The target is a DUF669 domain-containing protein from Bacillota, and the sequence used here may be just one domain of it.

Target sequence: MTQERELGWDDEIQKDGGEFIVLPAGDYNFTVTKFERGRFTGSEKMPACNQAKLEITVHSPNHGDIMIFHNLLLHTKTEGLISNFFAGIGQKKKGEKLKMNWNAVVGSKGKLKLEINTFKGRDGEERTNNQVQKFYAADESPNNQQAPFPTQQAGFTPRQF

The binder is a 113-residue nanobody (VHH), numbered sequentially along its chain rather than by an antibody scheme.

Starting design: DVQLQASGGGSVQAGGSLRLSCVASQNLSSSWILGWYRQVPGSQRERVALILESSTLYAGSVEGRFTISRDNAKNSIYLQMNNLKPEDSAVYYCRAERGRPYWGQGTQVTVSS

The two are predicted to dock like this:
């Protein structure tokens, strides 16, 4: 019987989480596919604040669409990251004052630099996923061209583990 | 289930070089994340290098000295270690990840001053 059921506290499990593709580091087109409001509870370096919880679909010509999570903290300490996101989806130009409209972000498209991230899984083993390194500012074209930024260099140094 | 066999370890003087090899029991397509880790007795394994297709990541302590590569036709992963230091002495393990990790048995690298 392969029916869904509640697991007992002492049940044995064998099935691993579904296989997922980790994309090579590099530049990809993306679409914002989901937005939720959330709350960040704070840390030693960052006060509690609201956060935008985004689901971003990254479009890989070689591997298909991959969904990733991306959170933005709504705080003046991280205002630049929010500005970069809105510039990345074509809603903000450099120096422009923007009233944020989070209800309009789903469906937005742009270009980002994706990196490889490592984290410790629940089993204590190191595992790998993707995260956004940065959003590229869009020019006035919705086709994710960058202006006035320079051409993205292939030589971005990967981060340390 | 993937089995990995590491080789190429040995003893070398500081400043020397070694090349580690790891052969997988089956084809490791481009979607596999491959890497080298090392462990000194009494410590946890630490990540040395990862490779996914053409993307590479290195620990800061080895950046510029070590190079990871892969040869898909031979189901093999390599670690070229140059300018070796006594601090690089450890058991080196190759690792393959797709959903979950698989480990090789390790090969000893000893760097003497």
């Amino acid at each position: 019987m392969t029916q869904e059921r509640e697991l007992g506290w002492d049940d044995e499990i064998q099935k691993d989480g579904g296989e997922f593709i980790v994309l090579p580091a590099g530049d990809y087109n993306f679409t914002v596919t989901k937005f939720e409001r959330g709350r960040f509870t704070g840390s030693e370096k960052m006060p509690a604040c609201n956060q935008a919880k985004l689901e971003i679909t990254v479009h890989s010509p070689n591997h298909g669409d991959i969904m990733i999570f991306h959170n933005l903290l709504l705080h003046t300490k991280t205002e630049g990251l929010i500005s970069n996101f809105f510039a990345g989806i074509g809603q903000k130009k450099k120096g422009e004052k923007l009233k944020m409209n989070w209800n309009a972000v789903v469906g937005s498209k742009g270009k980002l630099k994706l990196e490889i991230n490592t984290f410790k899984g629940r089993d204590g083993e190191e595992r790998t996923n993707n995260q956004v390194q940065k959003f590229y500012a869009a020019d006035e074209s919705p086709n994710n061209q960058q202006a006035p930024f320079p051409t993205q260099q292939a030589g971005f140094t990967p981060r340390q583990f | 289930d993937v089995q990995l066999q590491a080789s190429g370890g040995g003893s070398v003087q500081a400043g020397g070089s070694l090349r580690l090899s790891c052969v997988a029991s089956q084809n490791l397509s481009s979607s596999w994340i491959l890497g080298w880790y090392r462990q000194v007795p009494g410590s946890q394994r630490e990540r040395v290098a990862l490779i996914l297709e053409s993307s590479t990541l290195y620990a800061g302590s080895v950046e510029g000295r070590f190079t990871i590569s892969r040869d898909n036709a031979k189901n093999s992963i390599y670690l070229q270690m140059n300018n070796l230091k006594p601090e690089d002495s450890a058991v080196y393990y190759c690792r393959a990840e797709r959903g979950r990790p698989y480990w090789g048995q390790g090969t000893q690298v000893t760097v003497s001053s």

The site on the target comprises a loop running from E19 to A25 and the strand residues H63, I116, T118, K120 and E125 to T128. It offers hydrophobic side chains, charged groups and exposed backbone. All structures here are computed, and each gain or loss in binding is a model's judgment of the interface, not a measurement. Every variant is made from, and compared with, the best design so far, called the parent.

## Y58S + E97K

Y58S + E97K is a far poorer predicted binder than the starting design. In the parent, the binder's E97 in CDR3 lies against the target's R127 and T128 and hydrogen bonds to T128, including its backbone. Y58 in CDR2 has no lasting contact. The variant cannot be placed reliably on the target. Lysine cannot accept hydrogen bonds as glutamate does, and it brings positive charge next to an arginine, so E97K is the likelier cause, though Y58S may contribute.

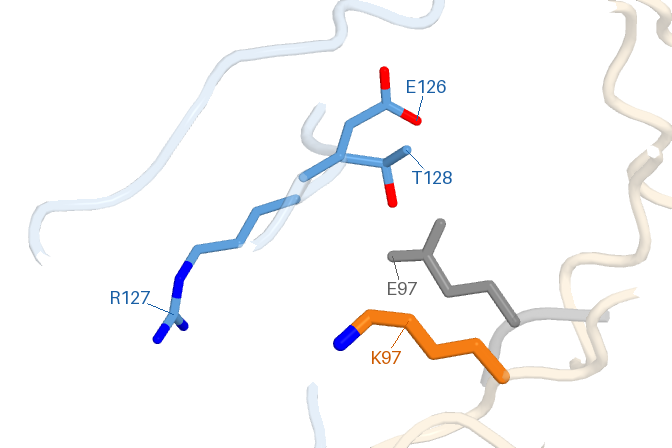
E97K beside the target's E126, R127 and T128, with the old side chain in gray, the new one in orange and target residues in blue. Only one of the repeated predictions is pictured each time, with dashes for its possible hydrogen bonds; the text follows the consensus of the predictions, so the two can differ.

## R95N + P101Q

The CDR3 pair R95N + P101Q comes out far behind in the prediction. The parent's R95 hydrogen bonds to the backbone of the target's E126, and its P101 rests on the target's E125. With both replaced, the binding position becomes uncertain. Asparagine may be too short to reach that backbone, while glutamine gives up proline's rigidity and nonpolar surface. Either could account for the loss.

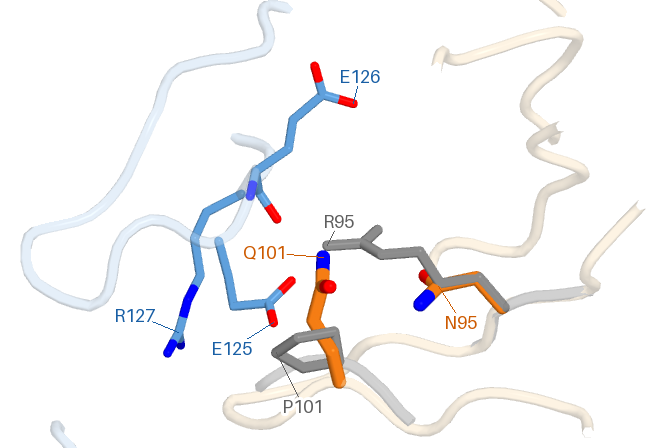
P101Q and R95N near the target's E125, E126 and R127, with the variant laid onto the parent's pose.

## S55W + R95H

S55W + R95H is predicted to be strongly deleterious. In CDR2, the parent's S55 sits against the target's P24 and hydrogen bonds to the backbone of A25. The model finds no convincing arrangement for the variant. Tryptophan may be too bulky for the serine's place, and histidine lacks the reach and dependable charge of R95. The two effects cannot be separated.

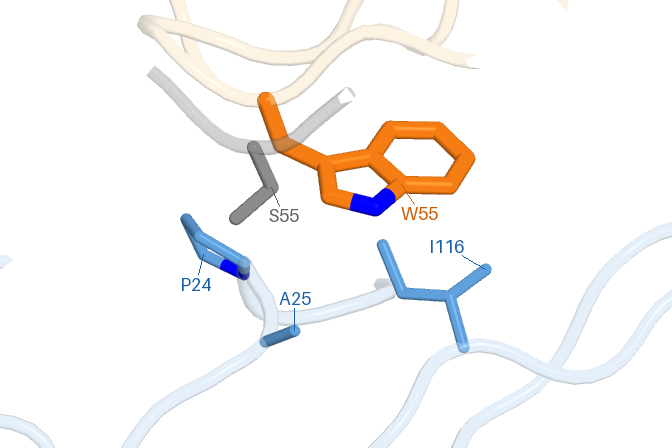
S55W beside the target's P24, A25 and I116.

## E53V

On its own, E53V makes a poorer predicted binder. The parent's E53 in CDR2 touches the target's P24 and hydrogen bonds to H63. Valine cannot form that bond, and its branched shape may sit badly in this loop. The variant has no trustworthy pose, so both explanations are inferences.

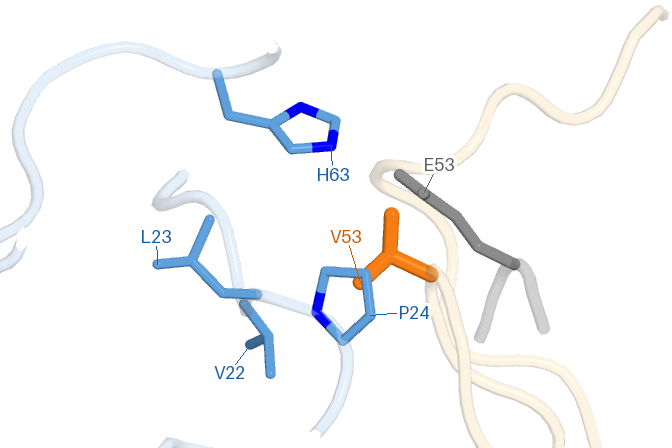
E53V near the target's V22, L23, P24 and H63, with the variant laid onto the parent's pose.

## E53G + R98F

E53G + R98F comes out level in the prediction, and the parent stays. The binder's G53 keeps neither of the glutamate's contacts. In CDR3, R98 trades a salt bridge with the target's E19 for phenylalanine packing against I21. The nanobody also shifts, bringing its P101 against the target's R127. The new packing may offset the lost polar contacts. Neither the H63 bond nor the E19 salt bridge is therefore indispensable in every setting.

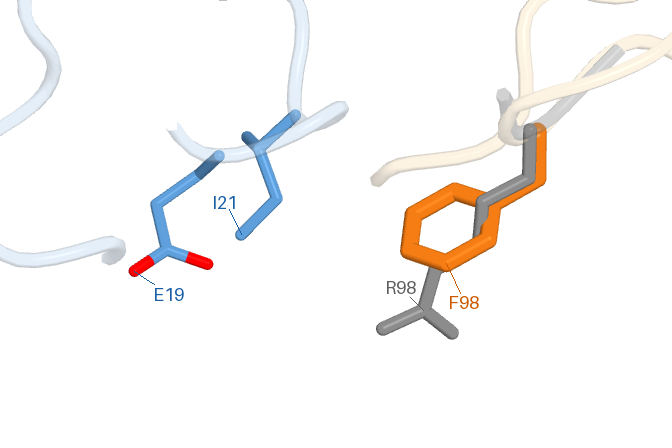
R98F with the target's E19 and I21.

## T56E

T56E is predicted to be neutral and is not kept. This CDR2 position makes no sustained contact with the target as either threonine or glutamate, so the added charge presumably has nothing to act on.

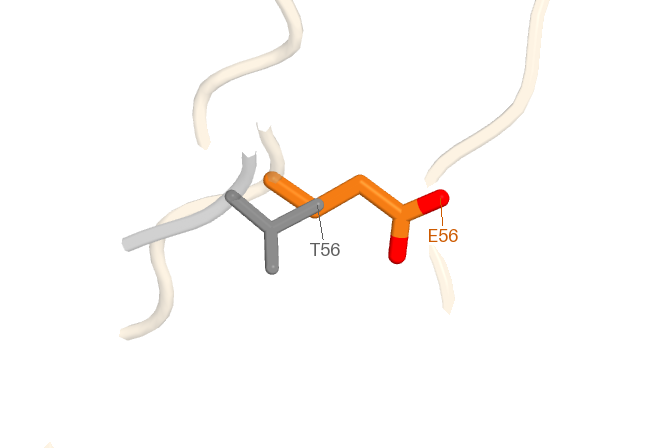
T56E, with no target residue close enough to be drawn.

## S31N + E53Q

With S31N + E53Q, the nanobody falls far behind in the prediction. The parent's S31 in CDR1 has no consistent partner, whereas E53 engages the target's P24 and H63. The variant does not settle into a credible pose. Glutamine keeps glutamate's length but drops its charge, which makes E53Q a suspect. However, glycine is tolerated there alongside R98F, so lost charge is at best a partial explanation, and S31N cannot be excluded.

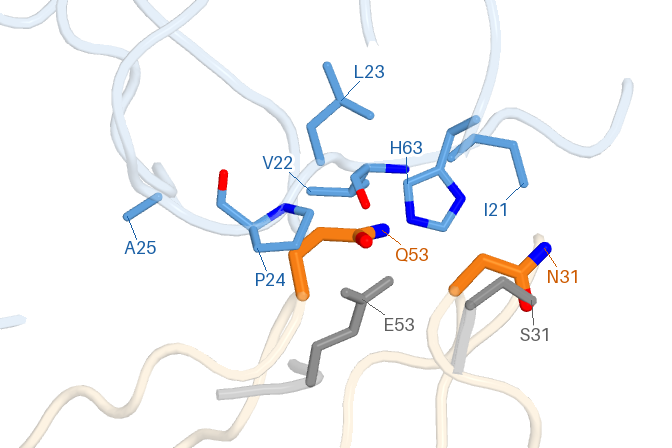
E53Q and S31N near the target's I21 to A25 and H63, with the variant laid onto the parent's pose.

## S55G

The single replacement S55G gives a much poorer predicted binder. It removes the small side chain with which the parent meets the target's P24 and the backbone of A25, and the model can no longer position the nanobody with confidence. Glycine may also loosen CDR2. Together with the tryptophan variant, this suggests that the position needs a small side chain able to hydrogen bond.

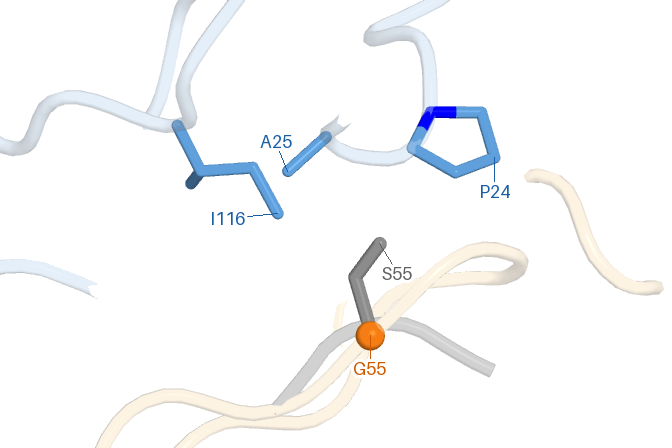
S55G near the target's P24, A25 and I116, with the variant laid onto the parent's pose.

## I33V + G99N

I33V + G99N comes out ahead in the prediction and becomes the parent. The binder's G99 in CDR3 offers only a backbone hydrogen bond to the target's R127. Asparagine keeps it, lies against the target's E19 and adds a hydrogen bond to the backbone of F20, so one residue now links the target's loop and strand. In CDR1, the shorter V33 only grazes the target's V22 and T128, where isoleucine packs against both. The contacts point to G99N as the source of the gain, but neither replacement is tested alone.

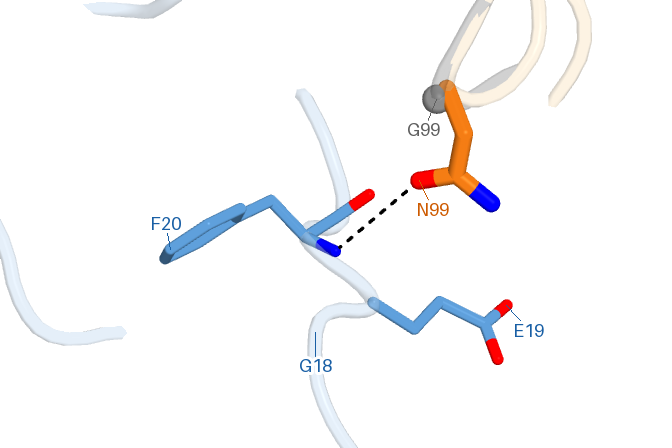
G99N beside the target's G18, E19 and F20.

## L52W + N99R

L52W + N99R is neither a better nor a poorer predicted binder, and both replacements are dropped. The parent's L52 in CDR2 nestles among the target's V22, L23, P24 and I116. Tryptophan retains V22 and I116 and hydrogen bonds to the backbone of L23, but leaves P24. The binder's R99 leans on the target's F20 without either of asparagine's hydrogen bonds. As the pose moves, the binder's S55 also loses its packing on P24, and R98 its salt bridge with E19. The new contacts apparently make up for these losses.

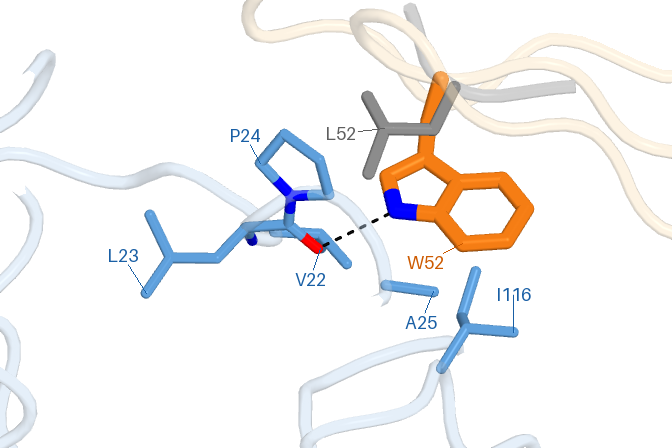
L52W with the target's V22, L23, P24, A25 and I116.

## R98K + R100Q

The prediction puts R98K + R100Q far behind the parent. In the parent's CDR3, R98 forms a salt bridge with the target's E19, and R100 only brushes R127. The variant's placement is unreliable. Lysine preserves the charge at 98, and phenylalanine is tolerated there alongside E53G, so the contacts do not readily explain this result. R100 may help shape the loop, but that is conjecture.

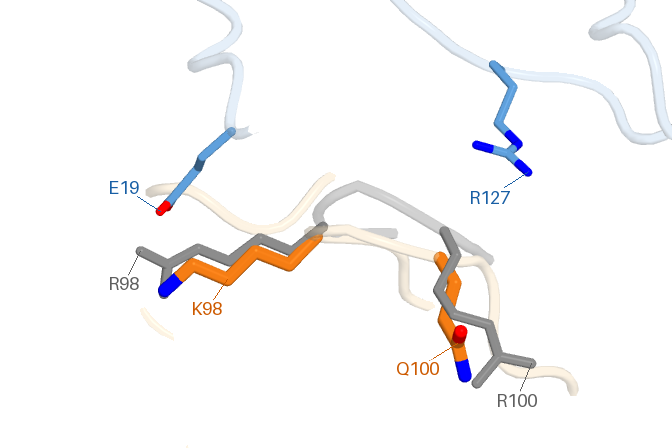
R98K and R100Q near the target's E19 and R127, with the variant laid onto the parent's pose.

## P101L

P101L is predicted to be beneficial and joins I33V + G99N in the parent. At this CDR3 position, both proline and leucine lie against the target's E125 and R127. Since the partners are unchanged, the gain probably comes from fit. Leucine may cover the aliphatic stems of those charged residues more fully, or allow the loop's backbone to relax.

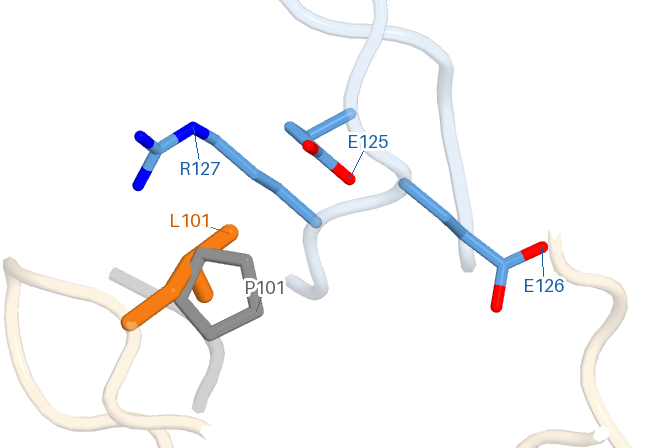
P101L against the target's E125, E126 and R127.

## N99Q

N99Q leaves predicted binding about where it is, so asparagine stays. The binder's Q99 keeps the packing against the target's E19 and the backbone bond to R127. Longer by one methylene, it hydrogen bonds to the backbone of the target's G18 instead of F20. The loop seems to offer either amide an equally useful partner.

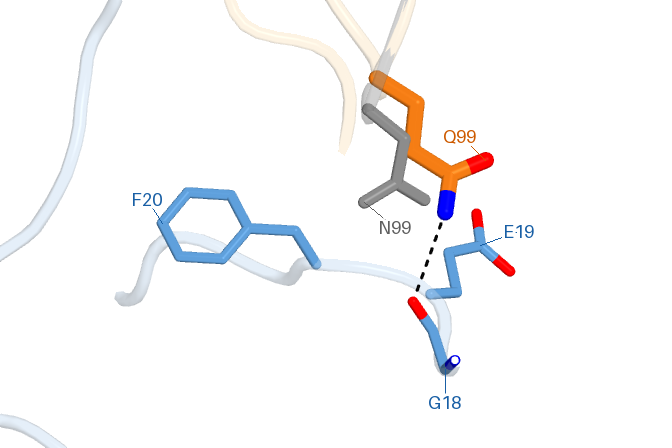
N99Q beside the target's G18, E19 and F20.

## S30I + N99R

S30I + N99R draws even with the parent in the prediction and is not adopted. In CDR1, residue 30 only skims the target's H63, whether serine or isoleucine. The binder's R99 keeps the backbone bond to the target's R127 and exchanges the F20 hydrogen bond for a salt bridge with E19. The framework's Q44 also gains a hydrogen bond to the target's K120. These new polar contacts bring no net predicted advantage.

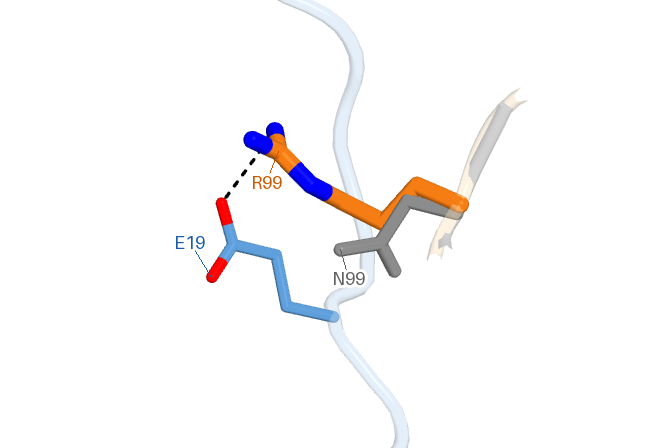
N99R with the target's E19, with the parent laid onto the variant's pose.

## S30I + S31N

S30I + S31N is a better predicted binder and is carried forward. The parent's two CDR1 serines make only glancing contact with the target, S30 with H63 and S31 with I21 and V22. Now I30 packs against H63 and N31 against I21, suggesting that the larger side chains close a gap. Neither can take sole credit, as each appears earlier with a different partner and without a gain. The result does strengthen the suspicion that E53Q drives the loss in S31N + E53Q, although the parent has since changed.

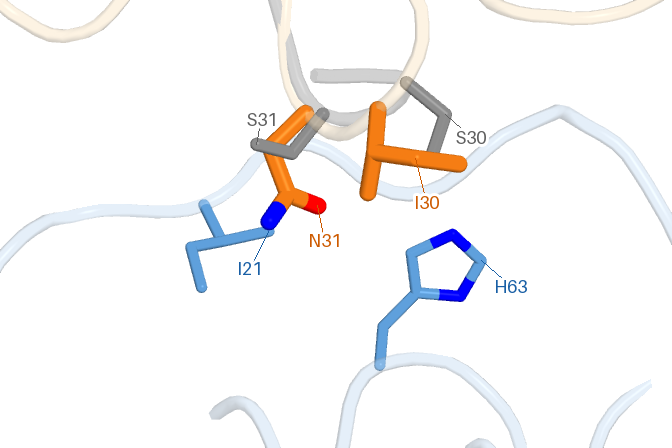
S31N and S30I with the target's I21 and H63.

## The best design

The best design carries S30I + S31N + I33V + G99N + P101L. It is a far better predicted binder than the starting design, and its interface is modelled with confidence.

Final sequence: DVQLQASGGGSVQAGGSLRLSCVASQNLSINWVLGWYRQVPGSQRERVALILESSTLYAGSVEGRFTISRDNAKNSIYLQMNNLKPEDSAVYYCRAERNRLYWGQGTQVTVSS

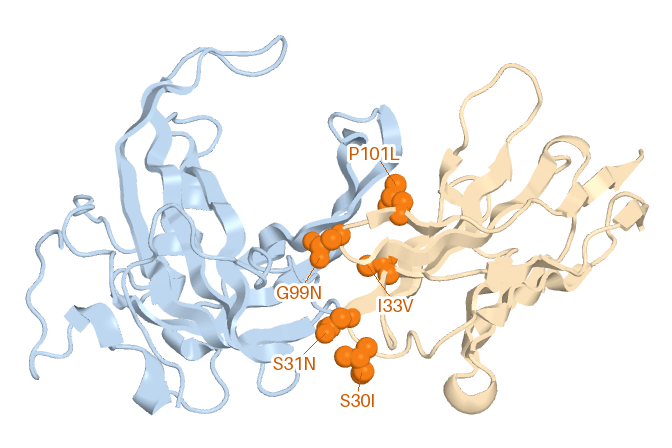
The whole final complex, with the target in pale blue, the binder in pale orange and the side chains that differ from the start as orange spheres.

## What this target wants

The predictions favor a binder that holds the target's E19 to A25 loop and its E125 to T128 strand together. On the strand side, the binder's R95 bonds to the backbone of E126, E97 bonds to T128, and leucine at 101 outperforms proline against E125 and R127. The framework's Y37 and R47 also engage the target's E126, and R47 reaches T118, though neither is varied.

On the loop side, the predictions favor the binder's serine at 55 for the target's P24 and A25, and a sizeable hydrophobic residue at 52 for V22 and I116. Glutamate at 53 and arginine at 98 remain the safest choices, facing the target's H63 and E19. At 99, asparagine or glutamine can bond to the loop backbone, and arginine adds no evident benefit. In CDR1, I30 and N31 together cover the target's H63 and I21, while V33 suffices against V22 and T128.

The clearest replacements to avoid are S55G and E53V, each predicted to be deleterious alone. Paired variants also argue against bulk at 55, glutamine at 53, shorter residues at 95, a reversed charge at 97, and R98K + R100Q. Overall, the predictions favor keeping the existing hydrogen bonds while filling out contacts that are still loose.